# Reading a nanobody interface with a BolA family regulator

The target is a BolA family transcriptional regulator from Pseudomonadota.

Target sequence: MSDLKYIILDKIKQNIVCENVEVNNKSHLHQHHAQSPKNNNSHFEVIISSAELKKLKIVDAHKKIYTILNEEMKNIIHSLEIKIN

Starting nanobody, numbered sequentially along the chain: QVQLVESGGGLVQPGGSLRLSCAASGRGFSKYWMNWVRQPPGKGLEWVSGIDPNGKLTVYADSVEGRFTIIRDNDKKMVYLQMTSLKTEDTAVYYCAKDKGPFGAEISGFDSEGQGTQVTVSS

Backbone model:
Amino acid sequence: MSDLKYIILDKIKQNIVCENVEVNNKSHLHQHHAQSPKNNNSHFEVIISSAELKKLKIVDAHKKIYTILNEEMKNIIHSLEIKIN
Amino acid sequence: QVQLVESGGGLVQPGGSLRLSCAASGRGFSKYWMNWVRQPPGKGLEWVSGIDPNGKLTVYADSVEGRFTIIRDNDKKMVYLQMTSLKTEDTAVYYCAKDKGPFGAEISGFDSEGQGTQVTVSS
Repeated sequence: MSDLKYIILDKIKQNIVCENVEVNNKSHLHQHHAQSPKNNNSHFEVIISSAELKKLKIVDAHKKIYTILNEEMKNIIHSLEIKIN
Repeated sequence: QVQLVESGGGLVQPGGSLRLSCAASGRGFSKYWMNWVRQPPGKGLEWVSGIDPNGKLTVYADSVEGRFTIIRDNDKKMVYLQMTSLKTEDTAVYYCAKDKGPFGAEISGFDSEGQGTQVTVSS
């Protein structure tokens, strides 16, 4: 899979009412000289504006995103950062 | 059943740092979101921070974001709270808490069985 950010974006949009969503692949910022390019789907940032999520306690909003991305968190993603505006 | 023992609290000056530890015993630790909650003097419980079962996603209350870091070590069954830039309003008893719902339960609930650890921030 070339860049997982598009799958992440689609899954969020399909499951959460959002005013705006940005998904950033930050894997290159966490690679060292010895790492292979084939591990380039490890670190992601989701920046999201959503009235639906703002109604939830912040931990529940994070859990909702975690659950939506369960397969990717389980198998591919090493670190996820979420910013809810 | 998971049993939790908090430690590492103390008296610190404003601007200081402190690292809290939570030792878990029993089975299932690695299946649950873990949390830090706190009880300021004369107030109810206030959620501070949470971390997913594998340590891939951390979340913080607005009041502590940028100052506190939650960490877990599933091999040692430990949760930590690294606190920096401490303020007097951080004074509280701090509790480590297992989330009631494994694997992203929609409604948060906390099981705290420990006595907590006192953090006092005072000049």

All structures and outcomes here are computed predictions, not measurements, and real binding may differ.

## CDR2 and its flank

What happens when the starting nanobody, the first parent, receives Pro53→Val and Thr58→His, at positions that only graze target Tyr66 and His62, respectively?

The pair is predicted to destabilize the complex greatly, and the parent stays. No reliable binding arrangement emerges. Proline may hold the loop in shape, or histidine may be too bulky, but this trial cannot separate the two.

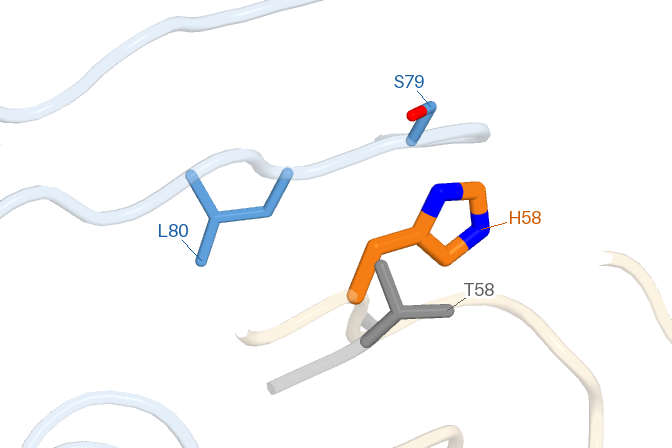
Thr58→His near target Ser79 and Leu80, with the old side chain gray, the new one orange and target residues blue. Dashes in these pictures mark polar contacts in a single prediction; the discussion ignores those that don't recur across predictions.

Binder Val59 rests against target Ile58, Val59 and His62. How does Val59→Asn fare?

Strong destabilization is predicted, so valine remains. The nanobody can no longer be placed with confidence. Asparagine is similar in size, which suggests that the cost comes from burying a polar amide against a largely hydrophobic patch.

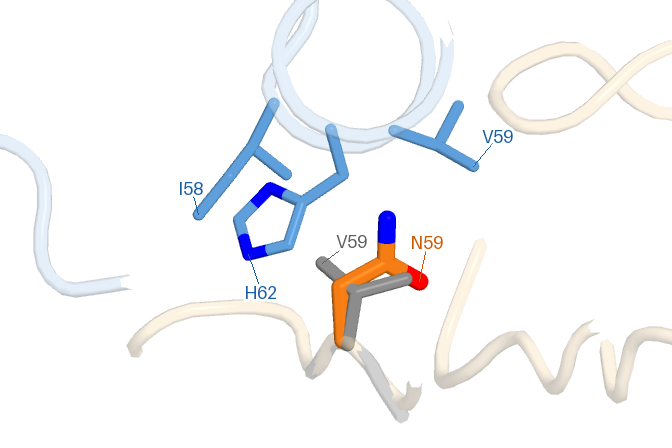
Val59→Asn, overlaid on the parent's pose, with target Ile58, Val59 and His62.

## The loops facing the target helix

Binder Trp33 lies across target Val59, Lys63 and Tyr66, while binder Ala105 brushes that lysine. What follows from Trp33→Lys with Ala105→Trp?

These mutations are predicted to destabilize the complex severely and are dropped. Their contacts are uncertain. Lysine probably cannot replace the broad ring and may repel target Lys63, though the added tryptophan could also interfere.

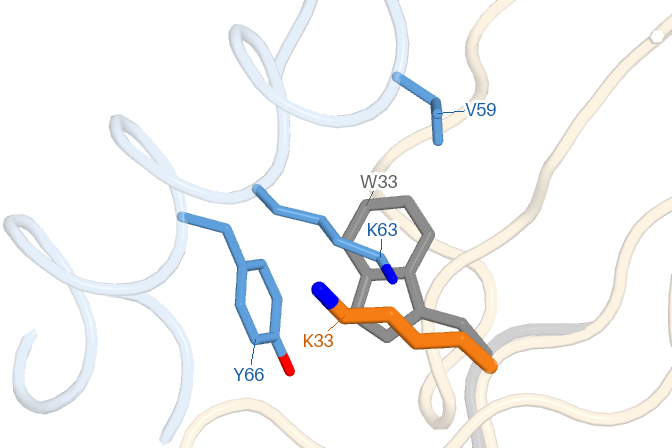
Trp33→Lys, overlaid on the parent's pose, with target Val59, Lys63 and Tyr66.

What about Gly104→Thr with Ser108→Glu, where the glycine skims target Lys63 and the serine hydrogen-bonds to target Asp60 and Lys63?

Predicted stability is essentially unchanged, and the parent is retained. Thr104 just reaches target Asp60, while Glu108 finds no lasting partner. The serine's hydrogen bonds therefore seem dispensable, unless the threonine compensates.

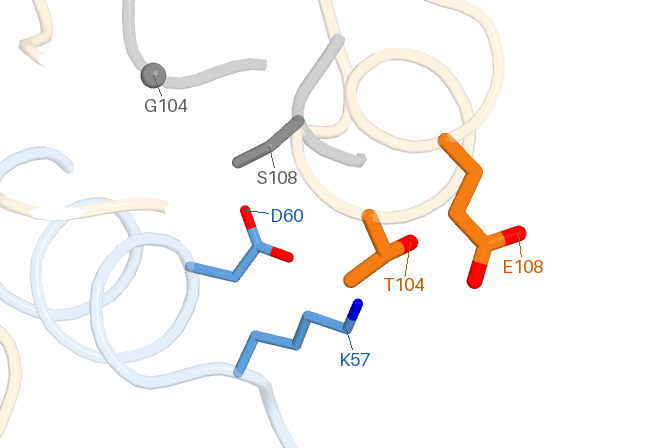
Ser108→Glu and Gly104→Thr near target Lys57 and Asp60, with the parent overlaid on the new pose.

Binder Leu57 nestles among target His62, Tyr66, Leu80 and Ile82. What if Leu57→Thr joins Trp33→Val and Pro53→Val, which replace the ring on the helix and the proline grazing target Tyr66?

This trial is predicted to destabilize the complex and is set aside. It yields no trustworthy geometry. Shrinking two large side chains plausibly leaves hydrophobic surface uncovered, but no single mutation can be blamed.

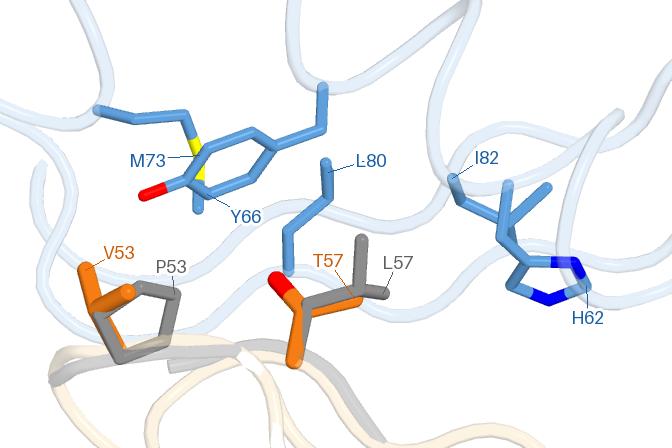
Leu57→Thr and Pro53→Val, overlaid on the parent's pose, with target His62, Tyr66, Met73, Leu80 and Ile82.

Binder Asp52 leans on and hydrogen-bonds to target Tyr66, while binder Gly104 and Ile107 lightly touch target Lys63 and Asp60, respectively. How do Asp52→Thr, Gly104→Ala and Ile107→Tyr perform together?

The prediction is a large destabilization, so none is kept. The binding mode becomes unclear. Losing the aspartate's hold on the tyrosine is one possible cause, and distorting CDR3 is another.

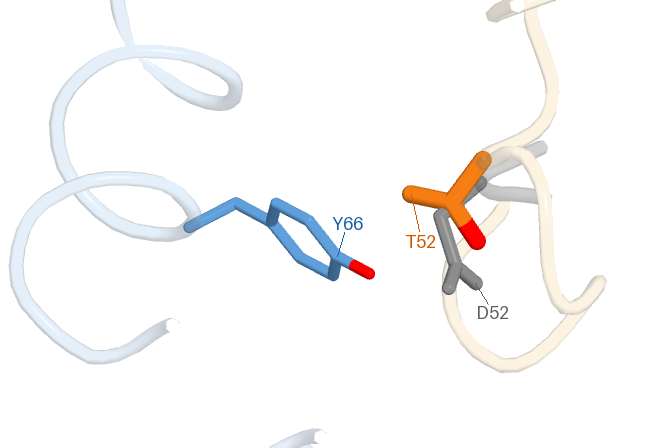
Asp52→Thr beside target Tyr66.

## Around target Tyr66 and His62

Binder Asn54 makes only glancing contact with target Tyr66. What does Asn54→Tyr do?

It is predicted to stabilize the complex, and this variant becomes the parent. Tyr54 lies against target Tyr66 and Lys74. Elsewhere, binder Lys56 gains packing with target Ile77, while binder Ser108 loses its hydrogen bond to target Asp60. The larger ring probably helps by covering surface that asparagine could scarcely reach.

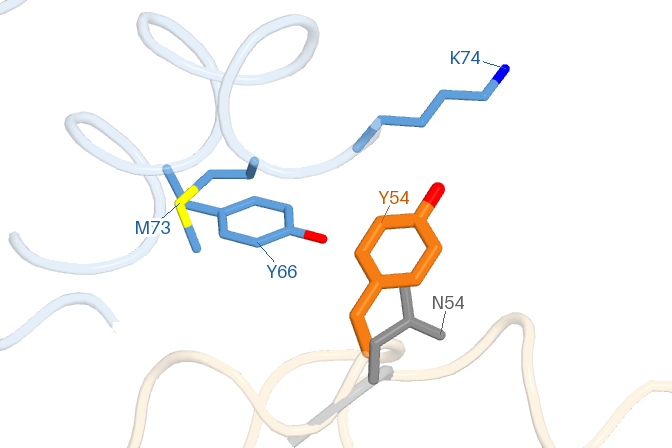
Asn54→Tyr with target Tyr66, Met73 and Lys74.

How does the pocket of target His62, Tyr66, Leu80 and Ile82, which holds binder Leu57, respond to Leu57→Tyr?

The mutation is predicted to destabilize the complex, so leucine stays. Tyrosine keeps those neighbors and adds a hydrogen bond to target His62, but the nanobody shifts. Binder Trp47, Tyr54 and Lys56 lose their packing against target Ile58, Tyr66 and Ile77, respectively. Accommodating the ring apparently costs more than the new bond returns.

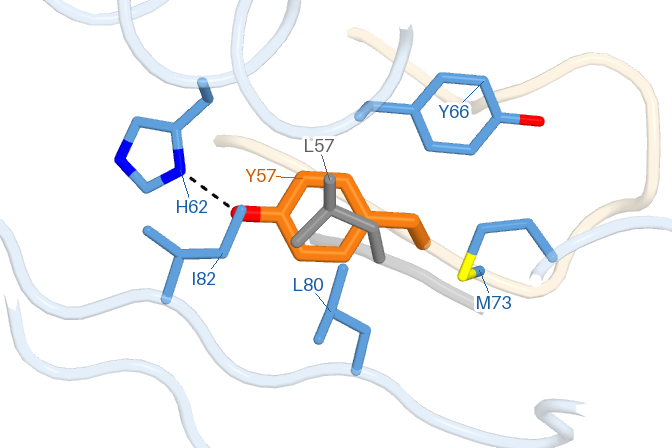
Leu57→Tyr among target His62, Tyr66, Met73, Leu80 and Ile82.

What if Leu57→Tyr in that pocket comes with Thr58→Asn and Ala105→Lys, at positions that brush target His62 and Asp60, respectively?

Here the predicted destabilization is severe, and the parent stands. No dependable pose is found. Since tyrosine alone does less harm, one or both companions probably add to the penalty.

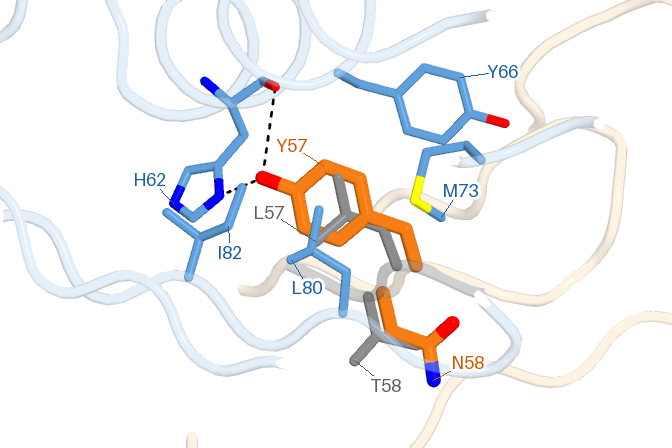
Leu57→Tyr and Thr58→Asn with target His62, Tyr66, Met73, Leu80 and Ile82.

What comes of Val59→Trp, replacing the binder valine that meets target Ile58, Val59 and His62?

Tryptophan is predicted to destabilize the complex sharply and is not adopted. Its contacts cannot be assigned, but the ring is probably too large. Together with the asparagine result, this suggests a site that needs something both small and nonpolar.

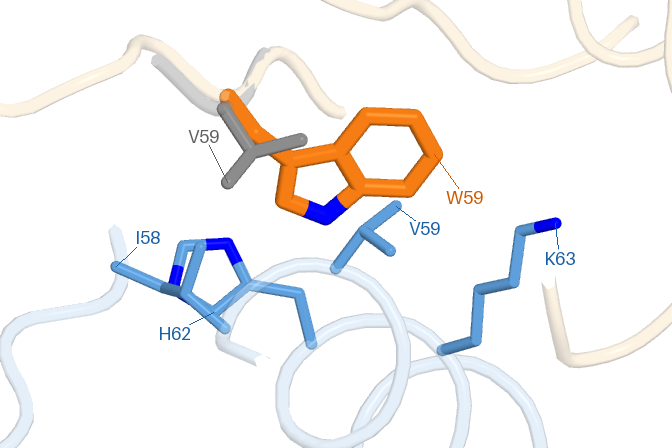
Val59→Trp with target Ile58, Val59, His62 and Lys63.

## The CDR3 edge

Binder Phe103 grazes target Asp60 and Lys63, and binder Ala105 grazes the same aspartate. What is the effect of Phe103→Arg with Ala105→Thr?

Together they are predicted to stabilize the complex, and both join Tyr54 in the parent. Contacts remain faint: Arg103 with target Asp60, and Thr105 with target Lys57, Asp60 and Lys63. Arginine may be drawn to the aspartate's charge, but the contacts do not clearly explain the gain.

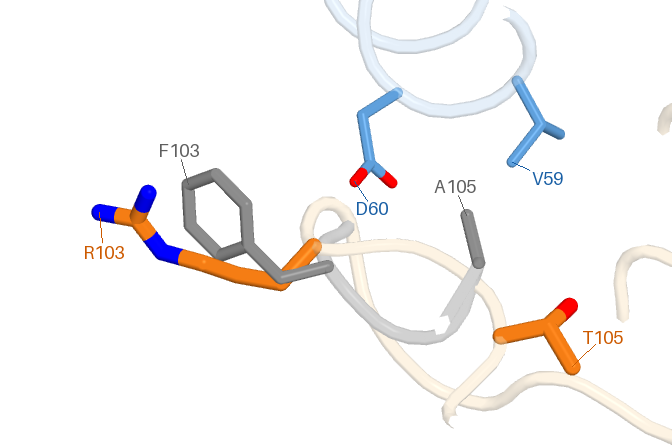
Ala105→Thr and Phe103→Arg near target Val59 and Asp60.

## The pocket between target helix and strand, and its surroundings

Binder Leu57 occupies the pocket, while binder Asn35 and Arg103 just reach target Val59 and Asp60, respectively. How do Asn35→Ile, Leu57→Arg and Arg103→Lys fare?

A greatly destabilized complex is predicted, leaving the parent unchanged. The nanobody has no convincing placement. Burying arginine's charge among hydrophobic residues is a likely cause, although the other mutations may contribute.

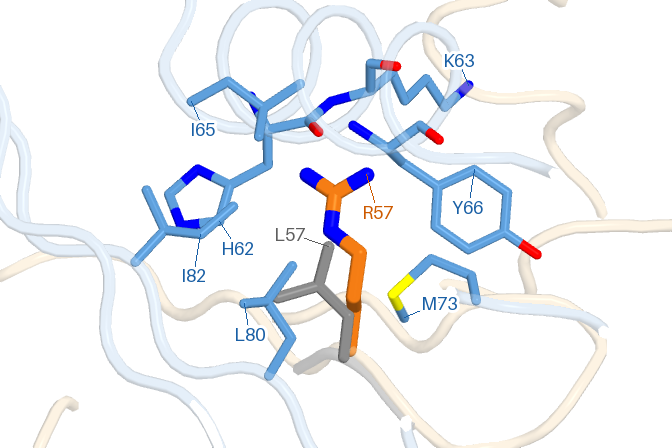
Leu57→Arg, overlaid on the parent's pose, with target His62, Lys63, Ile65, Tyr66, Met73, Leu80 and Ile82.

Binder Lys56 hydrogen-bonds to the backbone of target Met73 and Ile77, lies against both and His78, and pairs its own backbone with that of target Leu80. What does Lys56→Phe bring?

It is predicted to destabilize the complex heavily, so lysine is retained. The new geometry is unresolved. Phenylalanine has no side-chain donor for backbone carbonyls, suggesting that hydrophobic bulk cannot replace lysine's amino group here.

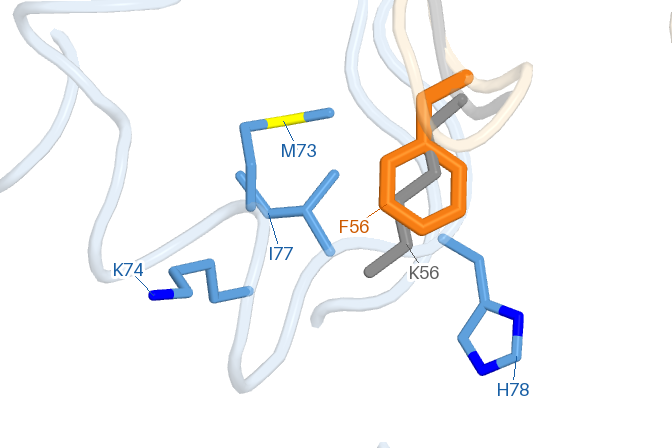
Lys56→Phe with target Met73, Lys74, Ile77 and His78.

What happens with Leu57→Ser alone, at the position enclosed by target His62, Tyr66, Leu80 and Ile82?

Serine is predicted to destabilize the complex greatly and is discarded. No reliable contacts can be read. A short polar side chain probably leaves the pocket unfilled, and this single mutation points directly to leucine's importance.

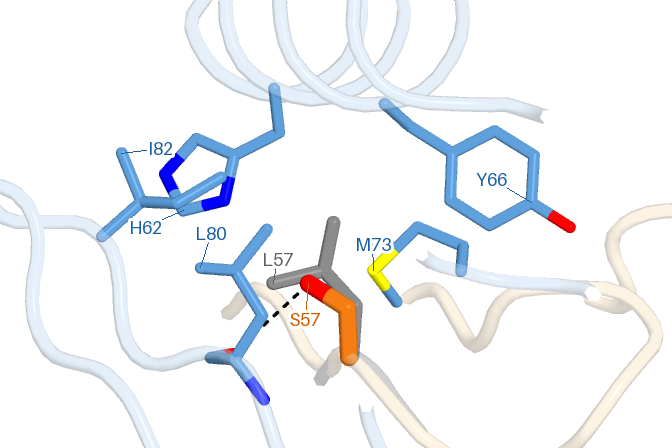
Leu57→Ser among target His62, Tyr66, Met73, Leu80 and Ile82.

How does Val59→Trp, facing target Ile58, Val59 and His62, behave alongside Gly104→Glu, where glycine skims target Asp60 and Lys63?

Strong destabilization is again predicted, and neither mutation carries forward. The pose is uncertain. Tryptophan alone already carries a large penalty, and glutamate evidently does not rescue it.

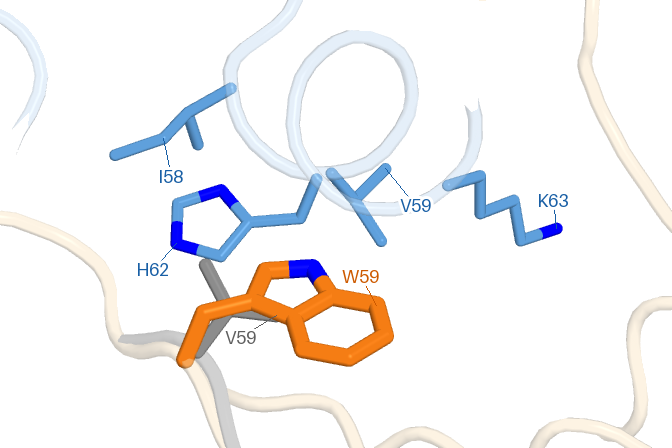
Val59→Trp, overlaid on the parent's pose, with target Ile58, Val59, His62 and Lys63.

The backbone of binder Gly101 hydrogen-bonds to target Lys63, whereas binder Gly109 has no consistent target partner. What if Gly101→Thr and Gly109→Asp accompany Leu57→Phe in the pocket?

The combination is predicted to destabilize the complex severely, and the parent remains. No clear binding mode appears. Phenylalanine may crowd the pocket as tyrosine seems to, and replacing the glycines could restrict CDR3.

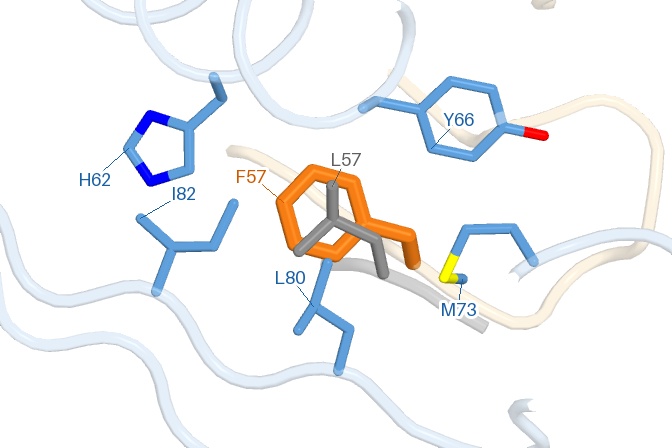
Leu57→Phe among target His62, Tyr66, Met73, Leu80 and Ile82.

What of Leu57→Ile in the same pocket, paired with Thr105→Ser, where threonine lightly touches target Lys57, Asp60 and Lys63?

Although chemically modest, the pair is predicted to destabilize the complex greatly and is dropped. Ile57 keeps the pocket contacts and adds target Met73, while Ser105 has no persistent contact. Binder Trp33 gains target His62, but both it and binder Val59 lose packing against target Val59, and binder Asp52 loses its hydrogen bond to target Tyr66. Isoleucine branches closer to the backbone and may disturb the surrounding fit, though serine could share responsibility.

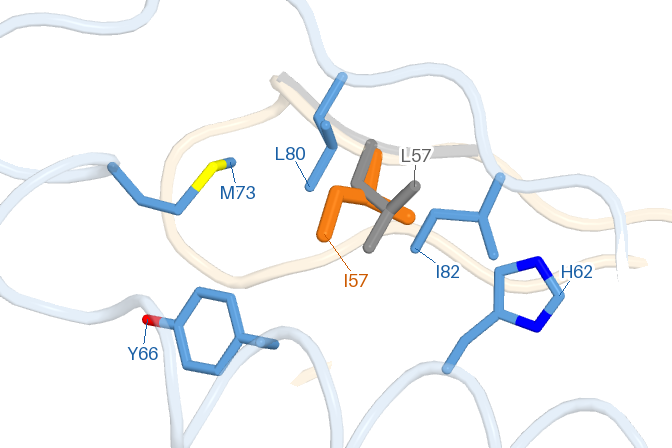
Leu57→Ile among target His62, Tyr66, Met73, Leu80 and Ile82.

## Polar contacts along the target helix

Binder Gly101 bonds through its backbone to target Lys63, binder Arg103 grazes target Asp60, and binder Ile107 has no regular contact. What follows from Gly101→Asp, Arg103→Phe and Ile107→Pro?

This trial is predicted to stabilize the complex and supplies the new parent. Asp101 keeps the backbone bond, the backbone of Phe103 hydrogen-bonds to target Thr67, and Pro107 brushes target Asp60. Binder Ser108 gains backbone and side-chain hydrogen bonds to that aspartate, and binder Trp33 now meets target His62. Proline may stiffen the loop, and Asp101 may complement the nearby lysine, but their separate effects are unknown.

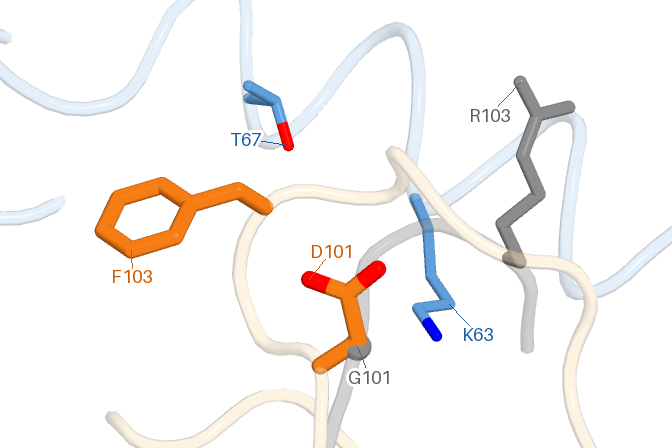
Arg103→Phe and Gly101→Asp near target Lys63 and Thr67, with the preceding parent overlaid on the new pose.

Binder Asp52 now rests against target Tyr66 without a hydrogen bond, and binder Phe103 bonds to target Thr67. How do Asp52→Ser and Phe103→Arg fare?

They are predicted to destabilize the complex strongly, so the parent holds. Ser52 still meets the tyrosine and Arg103 keeps the backbone bond, while binder Lys56 loses packing against target Ile77. These small changes do not explain so large an effect. Arginine was part of an earlier improvement, which casts suspicion on serine, but the surrounding loop has since changed.

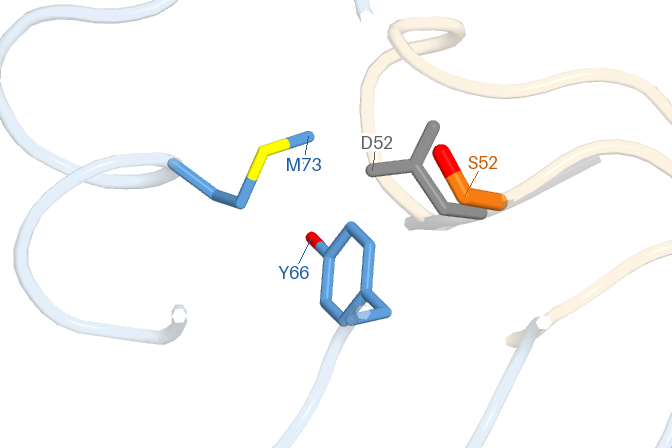
Asp52→Ser near target Tyr66 and Met73.

## The whole interface

The best design overall carries Asn54→Tyr, Gly101→Asp, Ala105→Thr and Ile107→Pro, with position 103 back at its original phenylalanine. Its interface is modelled with confidence, and its complex is predicted to be far more stable than that of the starting nanobody.

Final sequence: QVQLVESGGGLVQPGGSLRLSCAASGRGFSKYWMNWVRQPPGKGLEWVSGIDPYGKLTVYADSVEGRFTIIRDNDKKMVYLQMTSLKTEDTAVYYCAKDKDPFGTEPSGFDSEGQGTQVTVSS

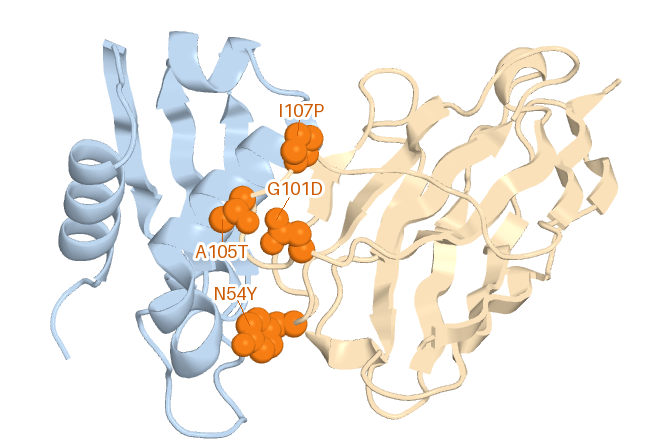
The final complex, with the target pale blue, the binder pale orange and side chains that differ from the start as orange spheres.

The predictions favor a closely fitted hydrophobic core. Binder position 57 does best with leucine, among target His62, Tyr66, Leu80 and Ile82, and binder position 59 with a compact valine against target Ile58, Val59 and His62. Binder Trp33 and Trp47 add broad aromatic surfaces, although the first is changed only in combinations and the second is never varied. Tyrosine at binder position 54, reaching target Tyr66 and Lys74, is the only gain traced to a single mutation.

Around this core, the predictions favor binder Lys56 as a donor to the target backbone, and appear to favor keeping binder Asp52. Binder Asp99, also never varied, forms a salt bridge with target Lys63. CDR3 tolerates more change, with Asp101, Phe103, Thr105 and Pro107 supported only in combination.

The predictions argue against polar or bulky replacements at binder positions 57 and 59, and against trading the amino group of Lys56 for an aromatic ring. They also disfavor gaining a local contact at the expense of packing elsewhere in the interface.